# Side-chain replacements in a nanobody against 6-carboxy-5,6,7,8-tetrahydropterin synthase

The target was bacterial 6-carboxy-5,6,7,8-tetrahydropterin synthase.

Target sequence: MTTTIAKDFRWEMGHRLPFHNGLCKNIHGHSYKLRVELEGELDNNGMVIDFYDISTIVQPIIDKLDHAFICDEQDSVMIEFFLTNPMKTEVVPFVTTAENICNWLLEQIKEQLLQNPRIHRIAVRLHETEHSYAERSVVIK

Starting nanobody, numbered sequentially along the chain: QVQLVESGGGLVQAGGSLRLSCAASGSLEEFEVVGWYRQAPGKQRELVAAILGGGFIIYADSVKGRFTLSRDNAKNTVYLQMNSLKPEDTAVYYCNVLSDKSYWGQGTQVTVSS

Here is the predicted structure of the unmutated complex.
Amino acid sequence: MTTTIAKDFRWEMGHRLPFHNGLCKNIHGHSYKLRVELEGELDNNGMVIDFYDISTIVQPIIDKLDHAFICDEQDSVMIEFFLTNPMKTEVVPFVTTAENICNWLLEQIKEQLLQNPRIHRIAVRLHETEHSYAERSVVIK
Amino acid sequence: QVQLVESGGGLVQAGGSLRLSCAASGSLEEFEVVGWYRQAPGKQRELVAAILGGGFIIYADSVKGRFTLSRDNAKNTVYLQMNSLKPEDTAVYYCNVLSDKSYWGQGTQVTVSS
């Protein structure tokens, strides 16, 4: 049978939803929390994977986002602003909803784990606030 | 201090191609914006192409489809491939990197004859 392990990651990141009919169209930020769950078979030492190895995969991704503005490439106002006012930015090809960011993070983490024969499932949960989150998972063979 | 060394400029006939190179003394990944600007005589310096965070590339409308920006992080070098050159592309081309400060190369002259 399989066992699930998880590790949490936190960072600060700004964004906006320029087409939103409310306050989220304004520049704002969140203290994001990402939970990464791996379900798999135990090795001979009783581990699915070392928690340090999870961090080695995930932390470089978080480091690019920490204290950055995540920017939809179609947000021309902010793109032009950052061209002349350089700040830490991650430009992405999607509207920066929690759902889209969550899916994007899952895909990057999945790419680093495709060759591990003991991992069966990856799930990520992205919190924008303590009480609201998006979650996505994928089954790996 | 960041040093930028540009090369690849010169004289070319309309329709021709040139490849500009800019070698940086530090890691290109440390900069929020990396790219090329140009300045024709009597005109203001204008954006040609730039790489932003996440590897997103923006081009000036006047060069889209003809110019290609790329970089090689292992060599700390950014390239501007310029195809289908026109006389209006004649300018001094400057490599630019931005972080806490903006750093500029010395410029390389590109002259496109009719």
């Amino acid at each position: 049978m399989t066992t699930t392990i998880a590790k949490d990651f936190r960072w600060e990141m700004g964004h906006r939803l320029p087409f939103h009919n409310g306050l989220c169209k304004n520049i704002h930020g969140h203290s994001y929390k990402l939970r990464v769950e791996l379900e798999g078979e135990l090795d001979n030492n009783g581990m699915v994977i070392d928690f340090y190895d999870i961090s080695t995969i995930v932390q470089p991704i978080i480091d690019k986002l920490d204290h950055a503005f995540i920017c939809d490439e179609q947000d021309s106002v902010m793109i032009e602003f950052f061209l002349t006012n350089p700040m830490k930015t991650e430009v992405v090809p999607f509207v920066t909803t929690a759902e889209n960011i969550c899916n994007w993070l899952l895909e990057q983490i999945k790419e680093q784990l495709l060759q591990n024969p003991r991992i069966h499932r990856i799930a990520v949960r992205l919190h924008e606030t303590e009480h609201s989150y998006a979650e996505r998972s994928v089954v790996i063979k | 201090q960041v040093q930028l060394v540009e090369s690849g400029g010169g004289l070319v006939q309309a329709g021709g191609s040139l490849r500009l190179s800019c070698a940086a003394s530090g890691s290109l990944e440390e900069f929020e914006v990396v790219g090329w600007y140009r300045q024709a005589p009597g005109k203001q310096r204008e954006l040609v192409a730039a790489i932003l965070g996440g590897g997103f590339i923006i081009y000036a409308d006047s060069v889209k489809g003809r110019f290609t920006l790329s970089r090689d992080n292992a060599k700390n070098t950014v390239y501007l491939q310029m195809n289908s050159l026109k006389p209006e592309d004649t300018a001094v081309y400057y490599c630019n990197v931005l972080s806490d400060k903006s750093y500029w190369g010395q410029g390389t002259q590109v002259t496109v004859s009719s």

All structures and binding changes described here were computed predictions, not measurements.

## 1. Ser99Gly

Ser99, in the nanobody's CDR3, only grazed target Pro86. Replacing it with glycine gave a predicted gain over the starting design, and this variant became the reference, the design on which further replacements were made. Gly99 was just as lightly engaged, so the contacts did not explain the gain.

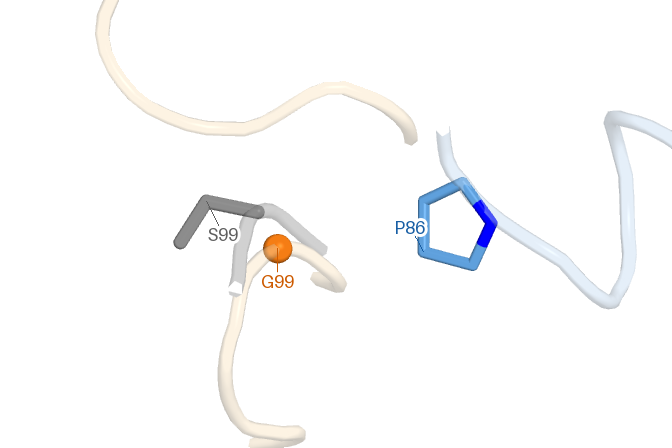
Ser99Gly beside target Pro86, with the old side chain in gray, the new residue in orange and the target in blue. These views use one predicted model apiece and draw its polar contacts as dashes; a bond that most other predictions lack is treated as absent in the text.

## 2. Gly54Thr

Gly54 in CDR2 lay lightly against target Thr89, Glu90 and Val91. With threonine there, the nanobody was expected to be a much weaker binder, and the reference stood. No reliable binding pose emerged. Threonine branches close to the backbone, which may have been awkward so near the target's strand.

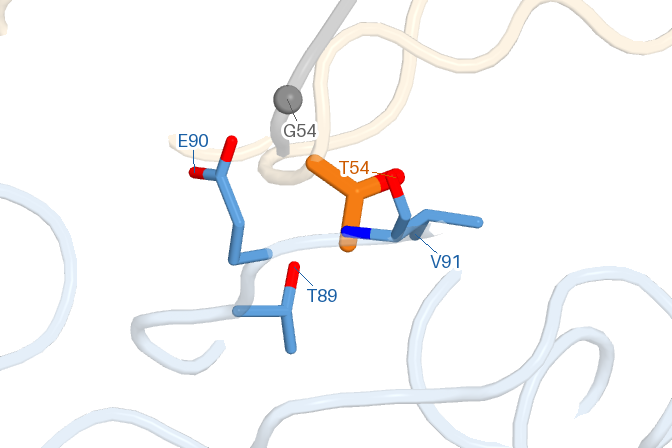
Gly54Thr overlaid on the reference pose, near target Thr89, Glu90 and Val91.

## 3. Leu98Ile

Leu98 in CDR3 rested against target Pro86. The predicted effect of isoleucine was strongly negative, so leucine stayed. The variant could not be placed on the target with confidence. Since these side chains are equal in size and both hydrophobic, shape was the likelier problem.

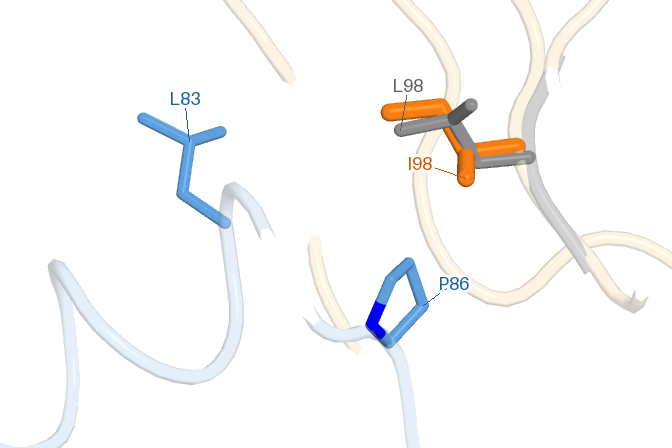
Leu98Ile with target Leu83 and Pro86.

## 4. Glu32Met, Val33Tyr and Gly53His

In CDR1, Glu32 contacted target Pro86, Met87 and Lys88, while Val33 met target Leu83. Gly53 in CDR2 shared a backbone hydrogen bond with target Val91. Replacing all three brought a large predicted loss, and none was kept. The resulting pose was uncertain. The added rings may have crowded the interface, but no single replacement could be blamed.

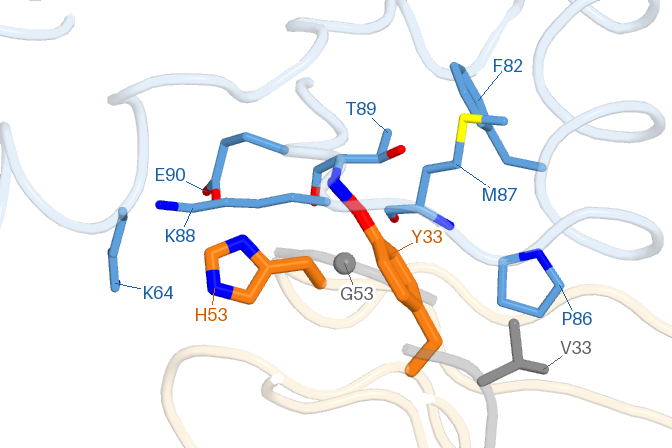
Val33Tyr and Gly53His with target Lys64, Phe82 and the stretch from Pro86 to Glu90.

## 5. Gly53Asp

This trial changed only Gly53, the backbone partner of target Val91. The variant was expected to be a far weaker binder and was set aside. It had no dependable pose, perhaps because such a close backbone approach left little room for a side chain, especially a charged one.

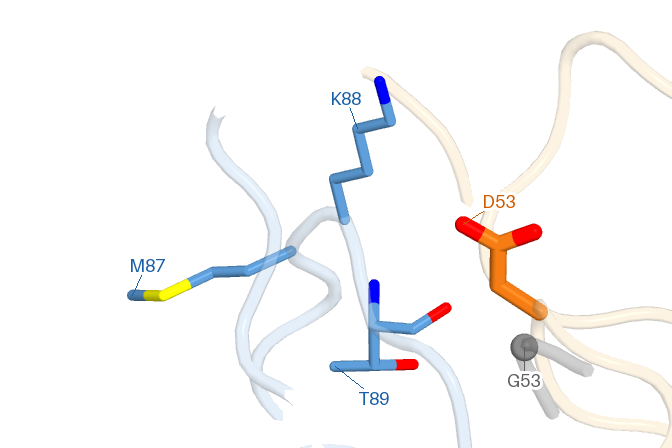
Gly53Asp overlaid on the reference pose, near target Met87, Lys88 and Thr89.

## 6. Leu98Ala

Leu98, the CDR3 residue against target Pro86, was shortened to alanine. A large predicted gain made this the new reference. Ala98 kept the proline contact with just a methyl group. Taken with the isoleucine result, this suggested a tight spot where less bulk let the surfaces settle together.

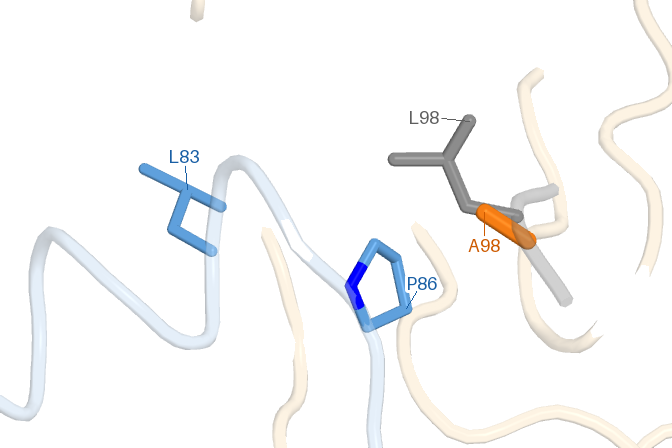
Leu98Ala with target Leu83 and Pro86.

## 7. Glu32Gln, Gly53Arg and Ala98Ile

Glu32 lay along the target's Pro86–Lys88 loop, Gly53 bonded to the backbone of target Val91, and Ala98 met target Pro86. Together, their replacements had a strongly negative predicted effect and were dropped. No convincing complex formed. Earlier trials cast suspicion on positions 53 and 98, although this one could not separate them from position 32.

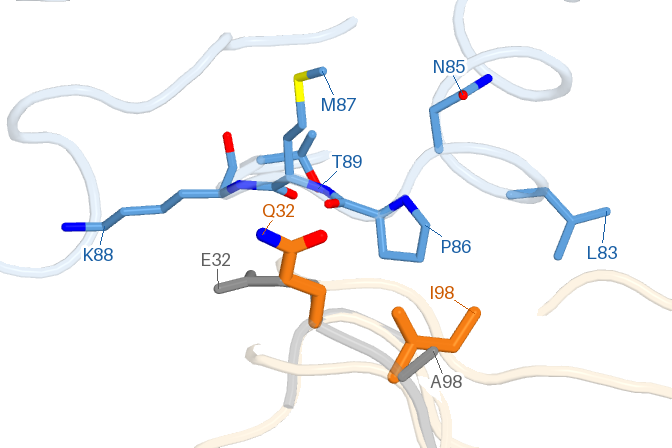
Glu32Gln and Ala98Ile overlaid on the reference pose, near target Leu83 and Asn85 through Thr89.

## 8. Phe56Val

The ring of Phe56 in CDR2 spanned target Glu73, Ile79 and Val91. Valine produced a large predicted loss, leaving the reference unchanged. Val56 retained only the Val91 contact, although nanobody Leu52 drew closer to target Ile79 and Val91. A small hydrophobic group apparently could not cover the same surface as the ring.

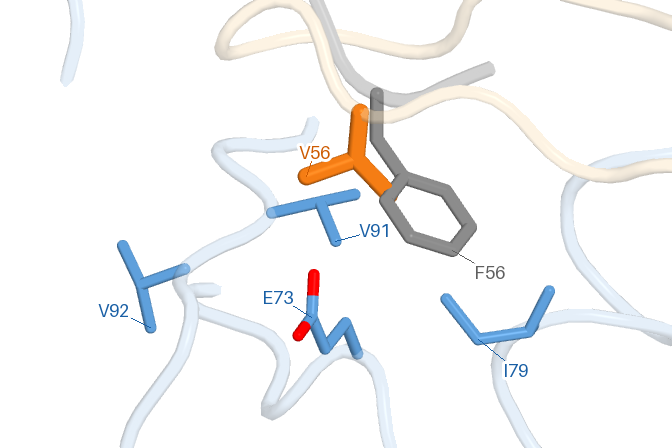
Phe56Val with target Glu73, Ile79, Val91 and Val92.

## 9. Glu32Asp, Leu52Ile and Gly99Glu

Glu32 contacted target Pro86, Met87 and Lys88. Leu52 in CDR2 skimmed target Ile79, Phe82, Leu83 and Val91, and Gly99 brushed target Pro86. The predicted effect of the combination was neutral, so the reference stood.

Ile52 sat more firmly against target Ile79, Leu83 and Val91, Asp32 gave up target Lys88, and Glu99 remained peripheral. An unchanged outcome like this could have concealed opposing effects.

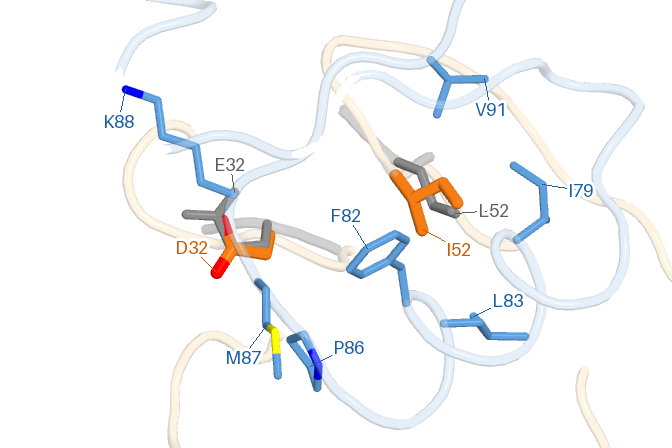
Glu32Asp and Leu52Ile with target Ile79, Phe82, Leu83, Pro86 through Lys88, and Val91.

## 10. Phe56Arg

Arginine replaced the Phe56 ring that covered target Glu73, Ile79 and Val91. This nanobody was expected to be a much weaker binder, and phenylalanine was retained.

Arg56 formed a salt bridge with target Glu73 and touched Val91 and Pro93, but lost Ile79. Elsewhere, Leu52 gained contact with target Leu83, and Glu32 lost target Lys88. The charge pair seemingly could not make up for an aromatic ring on a hydrophobic patch.

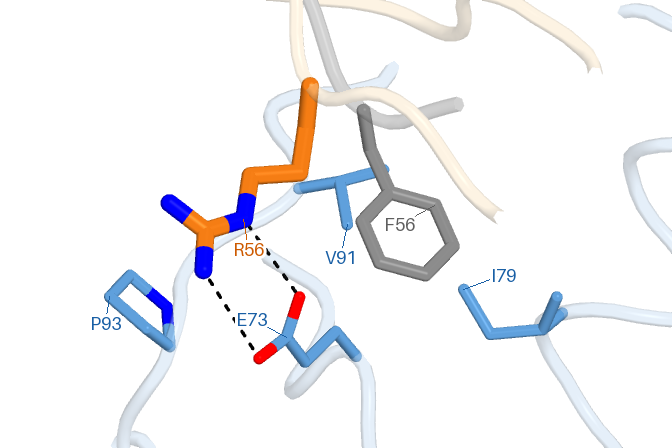
Phe56Arg with target Glu73, Ile79, Val91 and Pro93.

## 11. Glu32Asp and Leu52Ile

Glu32, on the target's Pro86–Lys88 loop, and Leu52, loosely set against target Ile79, Phe82, Leu83 and Val91, were replaced while Gly99 was left alone. The result was a predicted gain, and both replacements entered the reference.

Asp32 held target Pro86 and Met87, while Ile52 fitted closely against Ile79, Leu83 and Val91. Tighter hydrophobic contact was a plausible cause, though neither replacement was tested alone. Comparison with trial 9 implied that Gly99Glu had cancelled the pair's benefit.

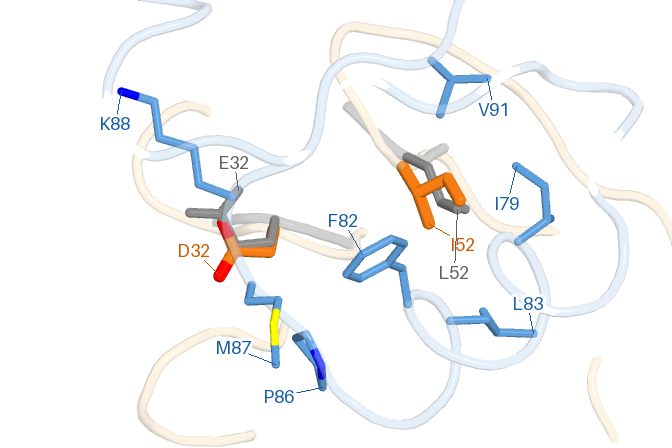
Glu32Asp and Leu52Ile beside the target's Pro86–Lys88 loop and its Ile79, Phe82, Leu83 and Val91.

## 12. Ile58Val

Ile58 in CDR2 leaned on target Ile79 and Leu83. Trimming it to valine left predicted binding about the same, and the reference kept isoleucine. Val58 only just reached those helix residues, suggesting that close contact from this position mattered little.

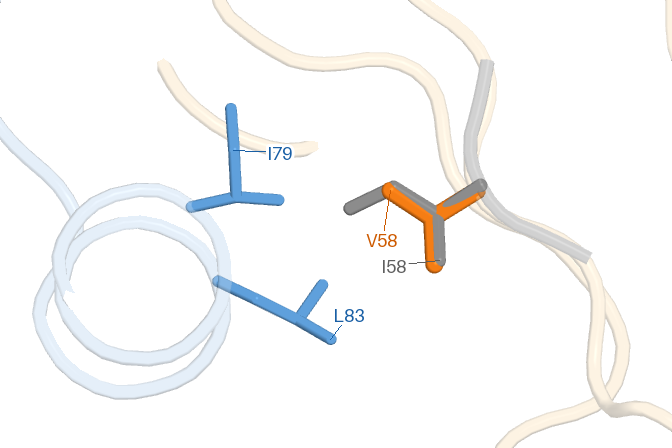
Ile58Val with target Ile79 and Leu83.

## 13. Asp32Asn, Ile52Val and Gly53Arg

Asp32 touched target Pro86 and Met87, Ile52 met target Ile79, Leu83 and Val91, and Gly53 hydrogen-bonded to that valine's backbone. The predicted loss from replacing them was large, and the variant was discarded. Its position on the target was unresolved. Every variant lacking Gly53 had behaved this way, making arginine the leading suspect without clearing the other replacements.

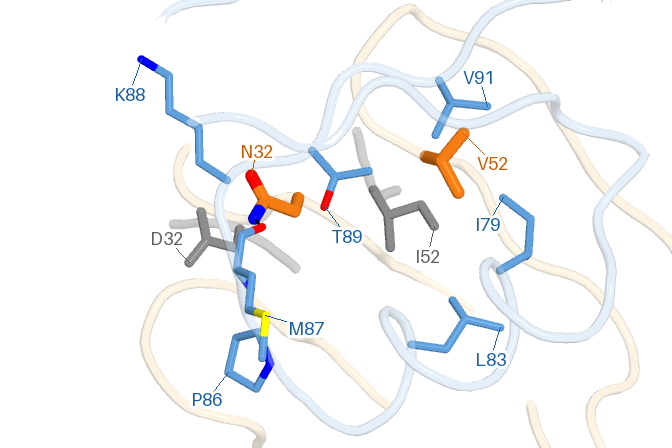
Ile52Val and Asp32Asn with target Ile79, Leu83, Pro86 through Thr89, and Val91.

## 14. Ser102Glu

Ser102 in CDR3 had no consistent contact with the target. Glutamate brought essentially no predicted change and was not adopted. It also stayed clear of the target, which probably explained why the added charge was tolerated.

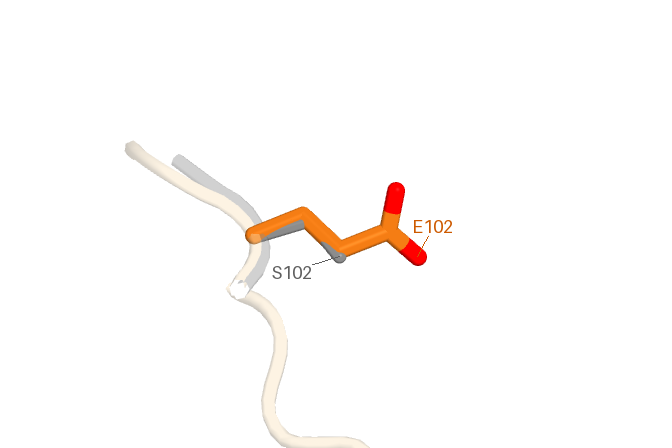
Ser102Glu, with no target residue near enough to be drawn.

## 15. Gly54Ser, Gly55Asp and Ile58Val

Within CDR2, Gly54 grazed target Thr89 and Glu90, Gly55 made no lasting contact, and Ile58 rested on target Ile79 and Leu83. The predicted effect was positive, and all three replacements joined the reference.

Ser54 hydrogen-bonded to target Glu90, Asp55 stayed free, and Val58 loosened its hold on the helix. Ile52 exchanged target Ile79 for Thr89, and Gly53 lost its backbone bond to target Val91. As Ile58Val alone had been neutral, the serine's bond was a plausible but unproven source of the gain. Being unbranched, serine may have fitted where threonine had not.

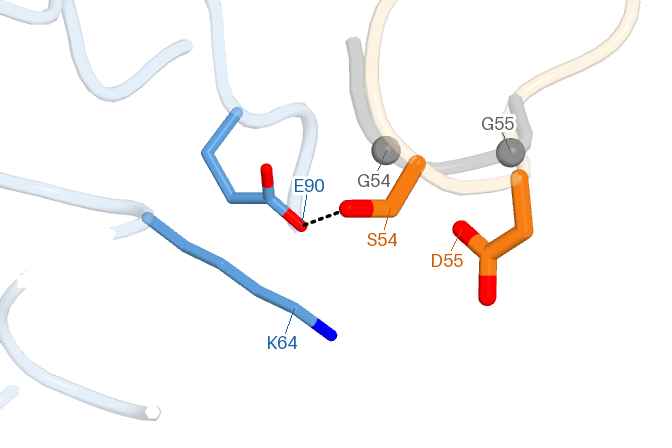
Gly54Ser and Gly55Asp with target Lys64 and Glu90.

## The resulting design and the target's preferences

The best design came from trial 15 and carried Glu32Asp, Leu52Ile, Gly54Ser, Gly55Asp, Ile58Val, Leu98Ala and Ser99Gly. Its interface was modelled with confidence, and it was expected to be a much stronger binder than the starting nanobody.

Final sequence: QVQLVESGGGLVQAGGSLRLSCAASGSLEEFDVVGWYRQAPGKQRELVAAIIGSDFIVYADSVKGRFTLSRDNAKNTVYLQMNSLKPEDTAVYYCNVAGDKSYWGQGTQVTVSS

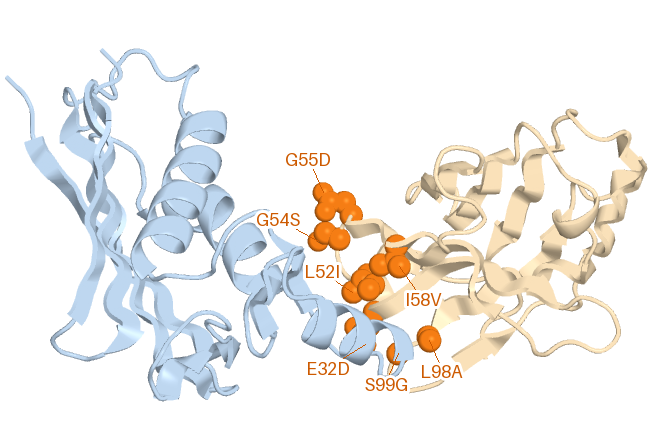
The whole final complex, with the target in pale blue, the nanobody in pale orange and side chains differing from the start as orange spheres.

The predictions favored hydrophobic coverage of the target's helical Ile79 and Leu83 and its strand residue Val91. The nanobody supplied this through aromatic Phe56, aliphatic Ile52 and framework Leu47, with Ser54 adding a small hydrogen-bond donor for target Glu90. On the target's loop, Pro86 was met by nanobody Asp32, Val33 and Ala98, with Asp32 also reaching Met87.

Small residues were favored at nanobody positions 98 and 99, alanine and glycine respectively. Glycine remained the safest choice at 53, even though its backbone bond was absent from the final model. Position 58 tolerated valine, and 102 tolerated glutamate. The predictions argued against adding a side chain at 53, placing threonine at 54 or isoleucine at 98, putting glutamate at 99, and trading the ring at 56 for a smaller group or a salt bridge.